# Tuning a minibinder against methionine aminopeptidase

The target is a bacterial methionine aminopeptidase: MSIETEKDLIGLKKIGKIVGLVLKEMKAFAKSGMSTKELDDFGLDLLKRYGARSAPVITYNFPGTTCISVNREIAHGIPSSKKILKDGDLINIDVSAELGGYFGDNGSSFILGQAHPILSSLVDCSRTSLYKGVAQAKAGNRISDIGKAIHEEAKSYGFTVIKNLMGHGTGGSLHEAPKYIPCYEDKRYSQKLKSGMVLAIETFISTKSEIAMETSDGWTLVTRDGSYVAQQEHTIVVTDQEPILLTASNGV

The starting binder, our first template, is: MKDYDIEFESEEEEKLFEEILEEYEKLVEKNGGKPVPSNWDFKSRTLAGLTVEELKEYLEEVKKR

Modelled complex:
């Protein structure tokens, strides 16, 4: 969406803060021996406490409150009592929710406990590439400037990006125009940014593969070769200068 | 149904996109509407950014399910 009123900005700041706090608290709650279902139930209790509704549930009928993806699972992982977290796991939590007609979306990849050096580097790259991308999200720049900055940072670490997982417009619904904000420069997705635009900017930094594919569950995304992928995401508002980080409370 | 915001480089690219989405609709019917989502807007998000060659490979993978 584009912000038209002060009410819009207030509503977006409120839901952005909520999803940021939920993500941060879920990351702190995660521990070895916990199922992803237990972690998701904790996220549900927090959203209920804030009065917010799960965006993937209301938008797509997702079979979970949050997306929790472990190791080779890139994104859209279904919370399950059979998926037990272990030390060394690469975990992605993606929290999106609605309150008062406004949507916020954020996510983070992190390592539970002791990190393998390459996974630690992957997570660090996913964070630095997000901030390099967000720094480009100002009025007069193009969507392609965001993706170019993300891709250059990934290359500087010796990594690549997932080509078919992208950021998007948000705020009045979960996914809206601009529908596609790639992690790379693509002239097909290169409209000018305007002040007041609300964007979910997210990085998908990969050790090798560049293509996400669905598993047989119809939701969970993986690569063919089992590459590791790390994601970080903020919801932001485009300004003439630095963007407003609506989800700054997540600590990413 | 064309409710996605993609500028196709060719008629072949557009046709492959539509064929993949149609194959997903067949999978939803085959699985009784579970757990494969039927929303073209949702599915189209993982097809954007693929080359014609990559879309052909993707289509063959969907057909095998």

Every structure and binding effect here is a computer prediction, not a measurement.

## The target's Glu214 edge and Tyr60 patch

The Y24R, P37S, S44I mutant looks like a far better binder than the template in the prediction. On the binder's first helix, Tyr24 only grazes the target's Glu214, whereas Arg24 lies against it and forms a salt bridge. Loop residue Ser37 reaches the target's Tyr60, and Ile44, like the serine before it, hardly meets the target's Tyr180. Binder Leu27, Val28 and Asn31 settle against the target's Ser216 and Gly218, while some contacts near the binder's N-terminus disappear. The new charge pair plausibly helps, but no mutation is tested alone. All three enter the template.

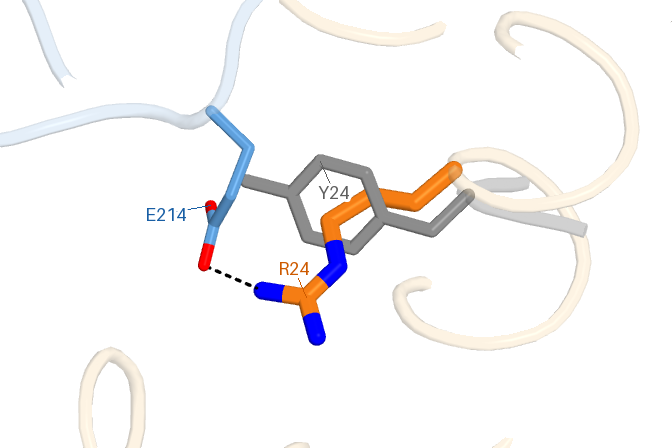
Y24R beside target Glu214, with the old binder laid onto the new pose; old side chains are gray, new ones orange and target residues blue. In every panel, a dashed line is a polar contact in that particular model; a bond that most other predictions lack is treated as absent in the text.

With F42I, G49F and Y58F, predicted engagement of the target falls sharply, and the template stays. No reliable pose emerges, so we can read only the old contacts. Phe42, on the binder's second helix, sits against the target's Tyr60, His76 and Trp219, an aromatic cluster that isoleucine may fill poorly. Binder Gly49 and Tyr58 hydrogen-bond to the target's Tyr184 and Glu214, respectively. Phenylalanine may crowd the first position and lacks a hydroxyl at the second.

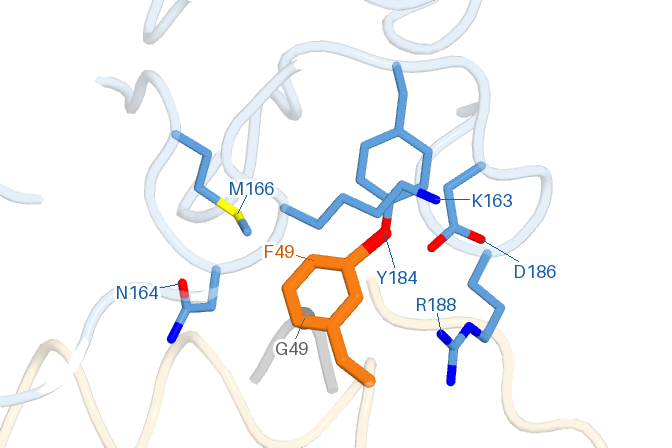
G49F among target residues including Lys163, Met166 and Tyr184.

Introducing L50H and R65Y greatly decreases predicted affinity, so neither is kept. The binder's loop residue Leu50 normally rests on the target's Asn164 and Ile211, and its terminal Arg65 hydrogen-bonds to the backbone of target Glu214. Histidine may be too polar a replacement for leucine, but the mutant cannot be placed with confidence.

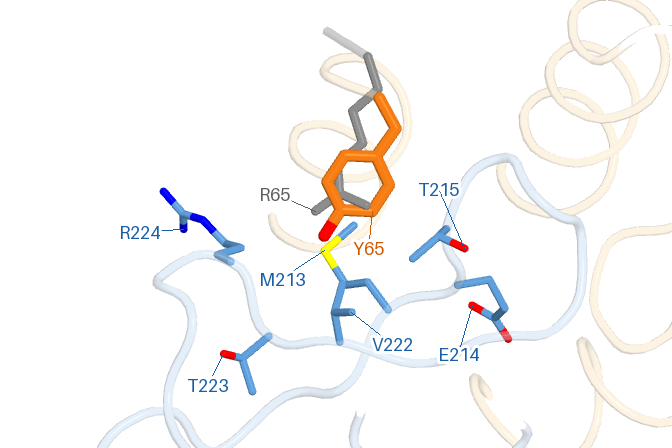
R65Y near target Glu214 and Arg224, with the mutant laid onto the template's pose.

Modeling suggests that V36A with N39G costs the binder much of its affinity, and the template stands. In the loop before helix 2, Val36 touches the target's Gly218 and Asn39 its Tyr60. Ala36 meets target Trp219 instead, and Gly39 nearly loses Tyr60. Binder Ser37 gains hydrogen bonds to the Tyr60 backbone, but the Arg24 salt bridge goes. Smaller side chains may let this loop settle differently, at a cost elsewhere.

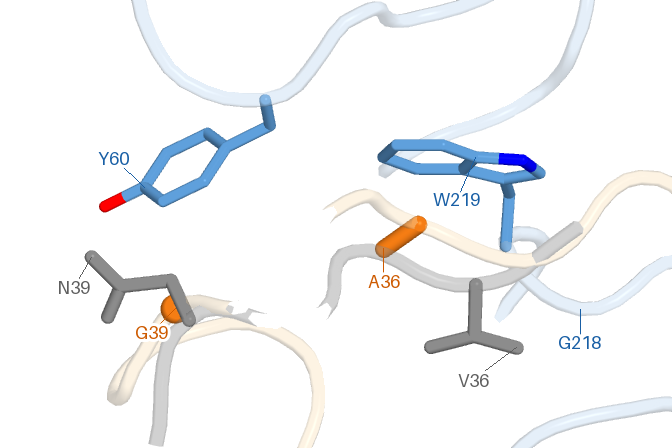
V36A and N39G beside target Tyr60, Gly218 and Trp219.

After K34Y and L50D, the binder is expected to show a large loss in affinity, and both are dropped. Its loop residue Lys34 lies along the target's Pro63 and Ile78, with a backbone hydrogen bond to target Asp217. The mutant's pose is too uncertain to read, though a charged Asp50 is probably a poor partner for the target's nonpolar Ile211.

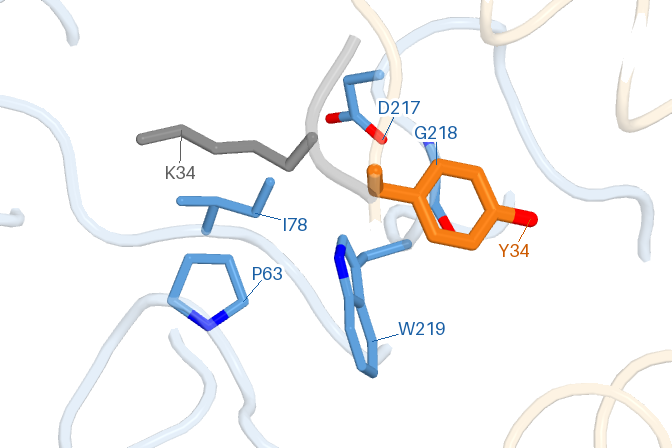
K34Y near target Pro63, Ile78 and Asp217, with the mutant laid onto the template's pose.

## The binder's second helix and its neighbors

For E9Y with A48V, the computed verdict is an improvement on the template. Binder Tyr9 gives up Glu9's salt bridge to the target's Arg188 and finds no lasting partner. Val48, on helix 2, keeps alanine's contact with the target's Tyr180 and its backbone hydrogen bond to target Tyr189. The visible gain is next door to position 9: binder Phe8 now lies against both tyrosines. That aromatic packing may outweigh the lost salt bridge, although we cannot tell which mutation brings it about. Both join the template.

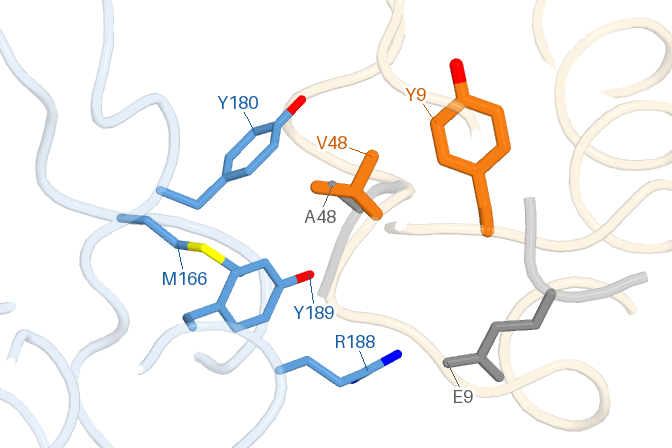
A48V and E9Y with target Met166, Tyr180, Arg188 and Tyr189.

The R24Y, R45K mutant is predicted to be a far worse binder than this template, which we keep. Restoring Tyr24 removes the salt bridge to the target's Glu214. On helix 2, Arg45 hydrogen-bonds to the backbones of target Met166 and Lys179, whereas Lys45 merely rests against target Met166 and Tyr180. Lysine preserves the charge but lacks arginine's broad array of hydrogen-bond donors, which may matter here. The binder also moves, pulling its Phe8 off both tyrosines.

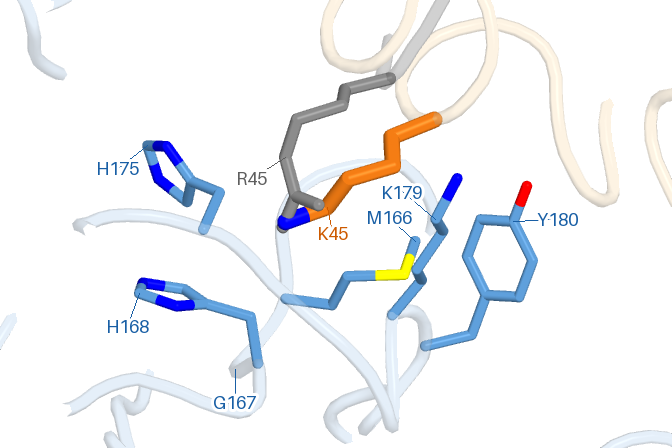
R45K among target residues including Met166, His175, Lys179 and Tyr180.

Modeled engagement weakens greatly with F42H and L50Q, leaving the template in place. Binder His42 holds none of Phe42's contacts with the target's aromatic cluster, and Gln50 keeps target Ile211 but loses Asn164. The pose changes, and although binder Trp40 reaches target Tyr60, Phe8 comes away. Both mutations make a nonpolar contact more polar, a likely source of the loss.

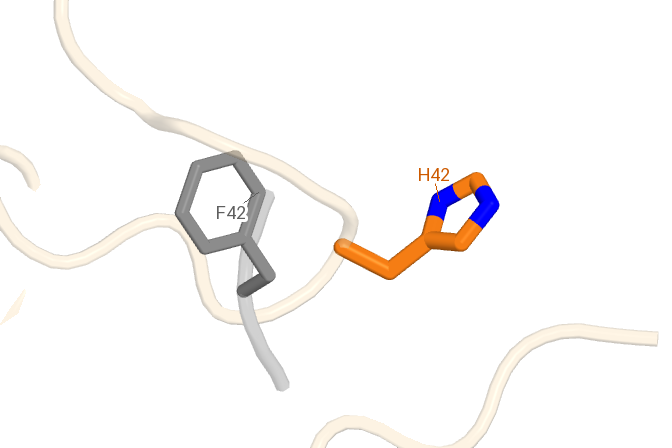
F42H, with the old binder laid onto the new pose and no target residue near enough to draw.

Introducing F42Y, I44E and L50A sharply lowers predicted affinity, and none is retained. There is no dependable pose to inspect. In the binder, Tyr42 brings a hydroxyl to a ring that faces the target's aromatic cluster, Glu44 puts a charge near target Tyr180, and Ala50 shortens the reach toward target Ile211. Any of these could contribute.

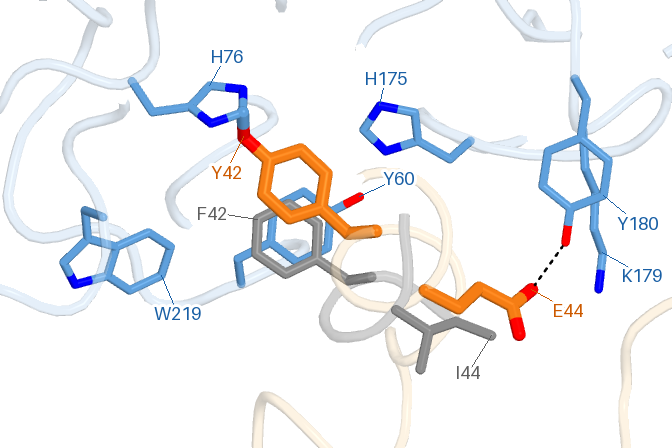
F42Y and I44E with target residues including Tyr60, His76, Tyr180 and Trp219.

## Around the target's Ser216, Lys163 and Tyr189

Modeling suggests a large loss of affinity upon L27F and E54K, so the template is unchanged. On binder helix 1, Phe27 keeps leucine's contact with the target's Ser216 and adds Thr215. On helix 3, Glu54 forms a salt bridge with the target's Lys163 and touches its Ile211, while Lys54 does neither. Binder Arg45 also loses its bond to target Lys179. Placing lysine opposite lysine is the likelier cause, though the pair is not separated.

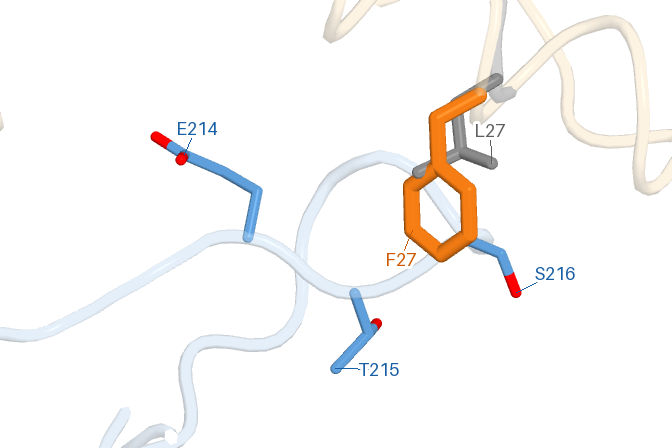
L27F beside target Glu214, Thr215 and Ser216.

After S37F and G49E, expected affinity is far below the template's, and neither carries forward. Binder Phe37 meets the target's Gly218 instead of Tyr60. Where the binder's Gly49 only brushes the target, Glu49 touches Lys163 and Asn164, hydrogen-bonds to Tyr184 and pairs with Arg188, but also approaches the like-charged Asp186. The binder shifts, losing packing at its Phe8 and Arg24. New local contacts may be worth little if they displace the rest of the interface.

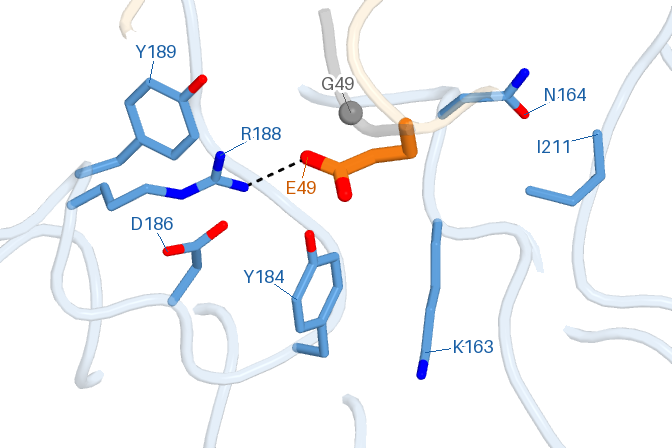
G49E among target residues including Lys163, Tyr184, Asp186 and Arg188.

For Y4W with V48I, the computed verdict is a regression, and the template remains. Binder Tyr4 only skims the target's Lys179, and Trp4 makes no stable contact. Ile48 touches the target's Met166, Tyr180 and Tyr189, but valine's backbone hydrogen bond is gone, as is binder Phe8's contact with Tyr180. The extra carbon may slightly overfill this corner.

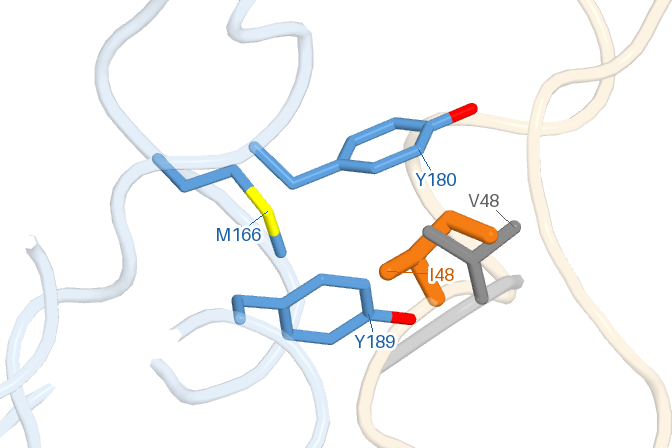
V48I against target Met166, Tyr180 and Tyr189.

## Along the target's Ile211 to Glu214

The R24I, L50I mutant looks far worse than the template in the prediction and is set aside. Binder Ile50 keeps both of leucine's partners, target Asn164 and Ile211, but Ile24 loses the target's Glu214 entirely. The binder's N-terminal loop also finds other contacts, and Phe8 leaves its tyrosines. The missing salt bridge is a reasonable suspect, as in the mutant that restores Tyr24.

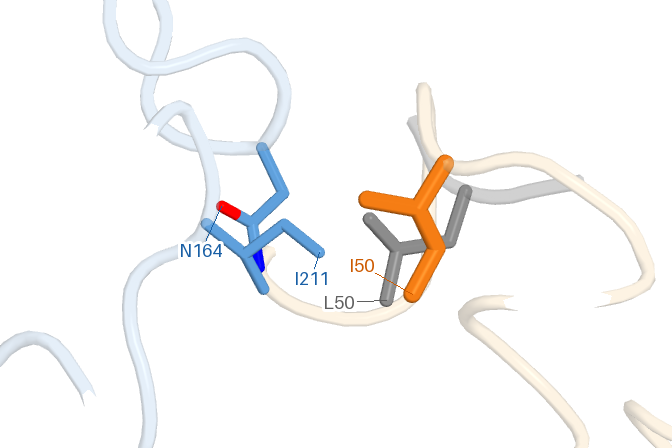
L50I beside target Asn164 and Ile211.

Predicted engagement wanes steeply with K34L and Y58F, so the template holds. Binder Leu34 keeps none of lysine's contacts with the target's Pro63, Ile78 and Asp217. On helix 3, Phe58 still rests on target Met213 but cannot hydrogen-bond to Glu214. Losing these two holds may explain why the binder changes position and gives up packing at its Phe8 and Arg24.

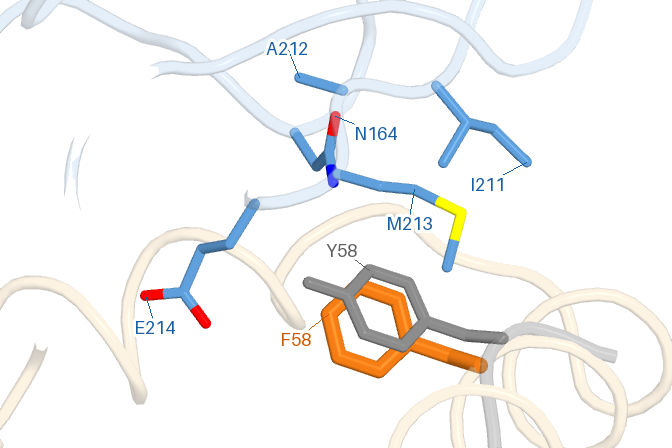
Y58F near target Ile211, Met213 and Glu214.

Introducing V36T, D41L and Y58F greatly reduces modeled affinity, and the template is retained. Binder Thr36 loses the target's Gly218, and Leu41 cannot replace Asp41's salt bridge to target Lys179. Phe58 touches target Ile211 as well as Met213, again without the bond to Glu214. The pose moves, with the same losses at binder Phe8 and Arg24. Every mutant carrying Y58F fares badly, but each has other mutations too.

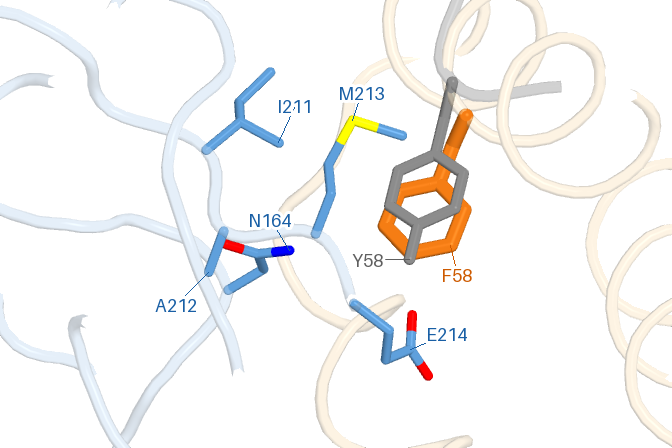
Y58F, from the triple mutant, near target Ile211, Met213 and Glu214.

## What this target wants from a binder

The best design overall carries E9Y, Y24R, P37S, S44I and A48V. It is predicted to bind far better than the starting binder, with a confidently modeled interface.

Its sequence is: MKDYDIEFYSEEEEKLFEEILEEREKLVEKNGGKPVSSNWDFKIRTLVGLTVEELKEYLEEVKKR

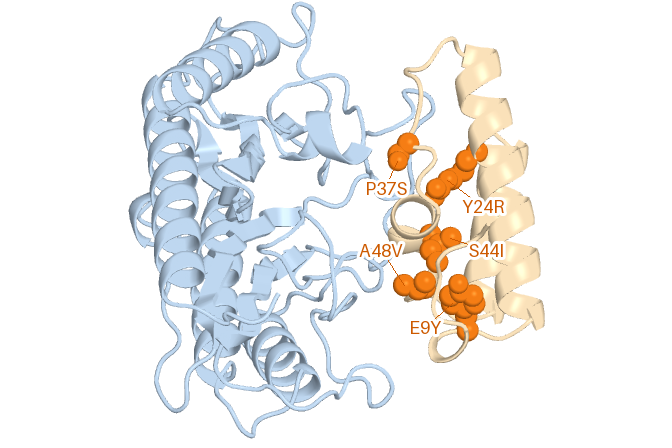
The whole final complex, with the target pale blue, the binder pale orange and side chains that differ from the start as orange spheres.

The predictions favor nonpolar side chains of well-matched size at a few binder positions: Phe42 against the target's Tyr60, His76 and Trp219, Leu50 against its Asn164 and Ile211, and Val48 and Phe8 beside its Tyr180 and Tyr189. Around these they favor complementary charges, with binder Arg24, Asp41 and Glu54 facing target Glu214, Lys179 and Lys163, respectively. They also favor binder Arg45 for bonding to the target's backbone, Tyr58 for its hydroxyl, and a loop in which Lys34, Val36, Ser37 and Asn39 follow the target's surface.

The modeled results argue against polar replacements at binder positions 42 and 50, removing or reversing the paired charges, and adding bulk at Gly49. Because mutations always come in groups here, each of these preferences is an inference from the contacts and from recurring outcomes.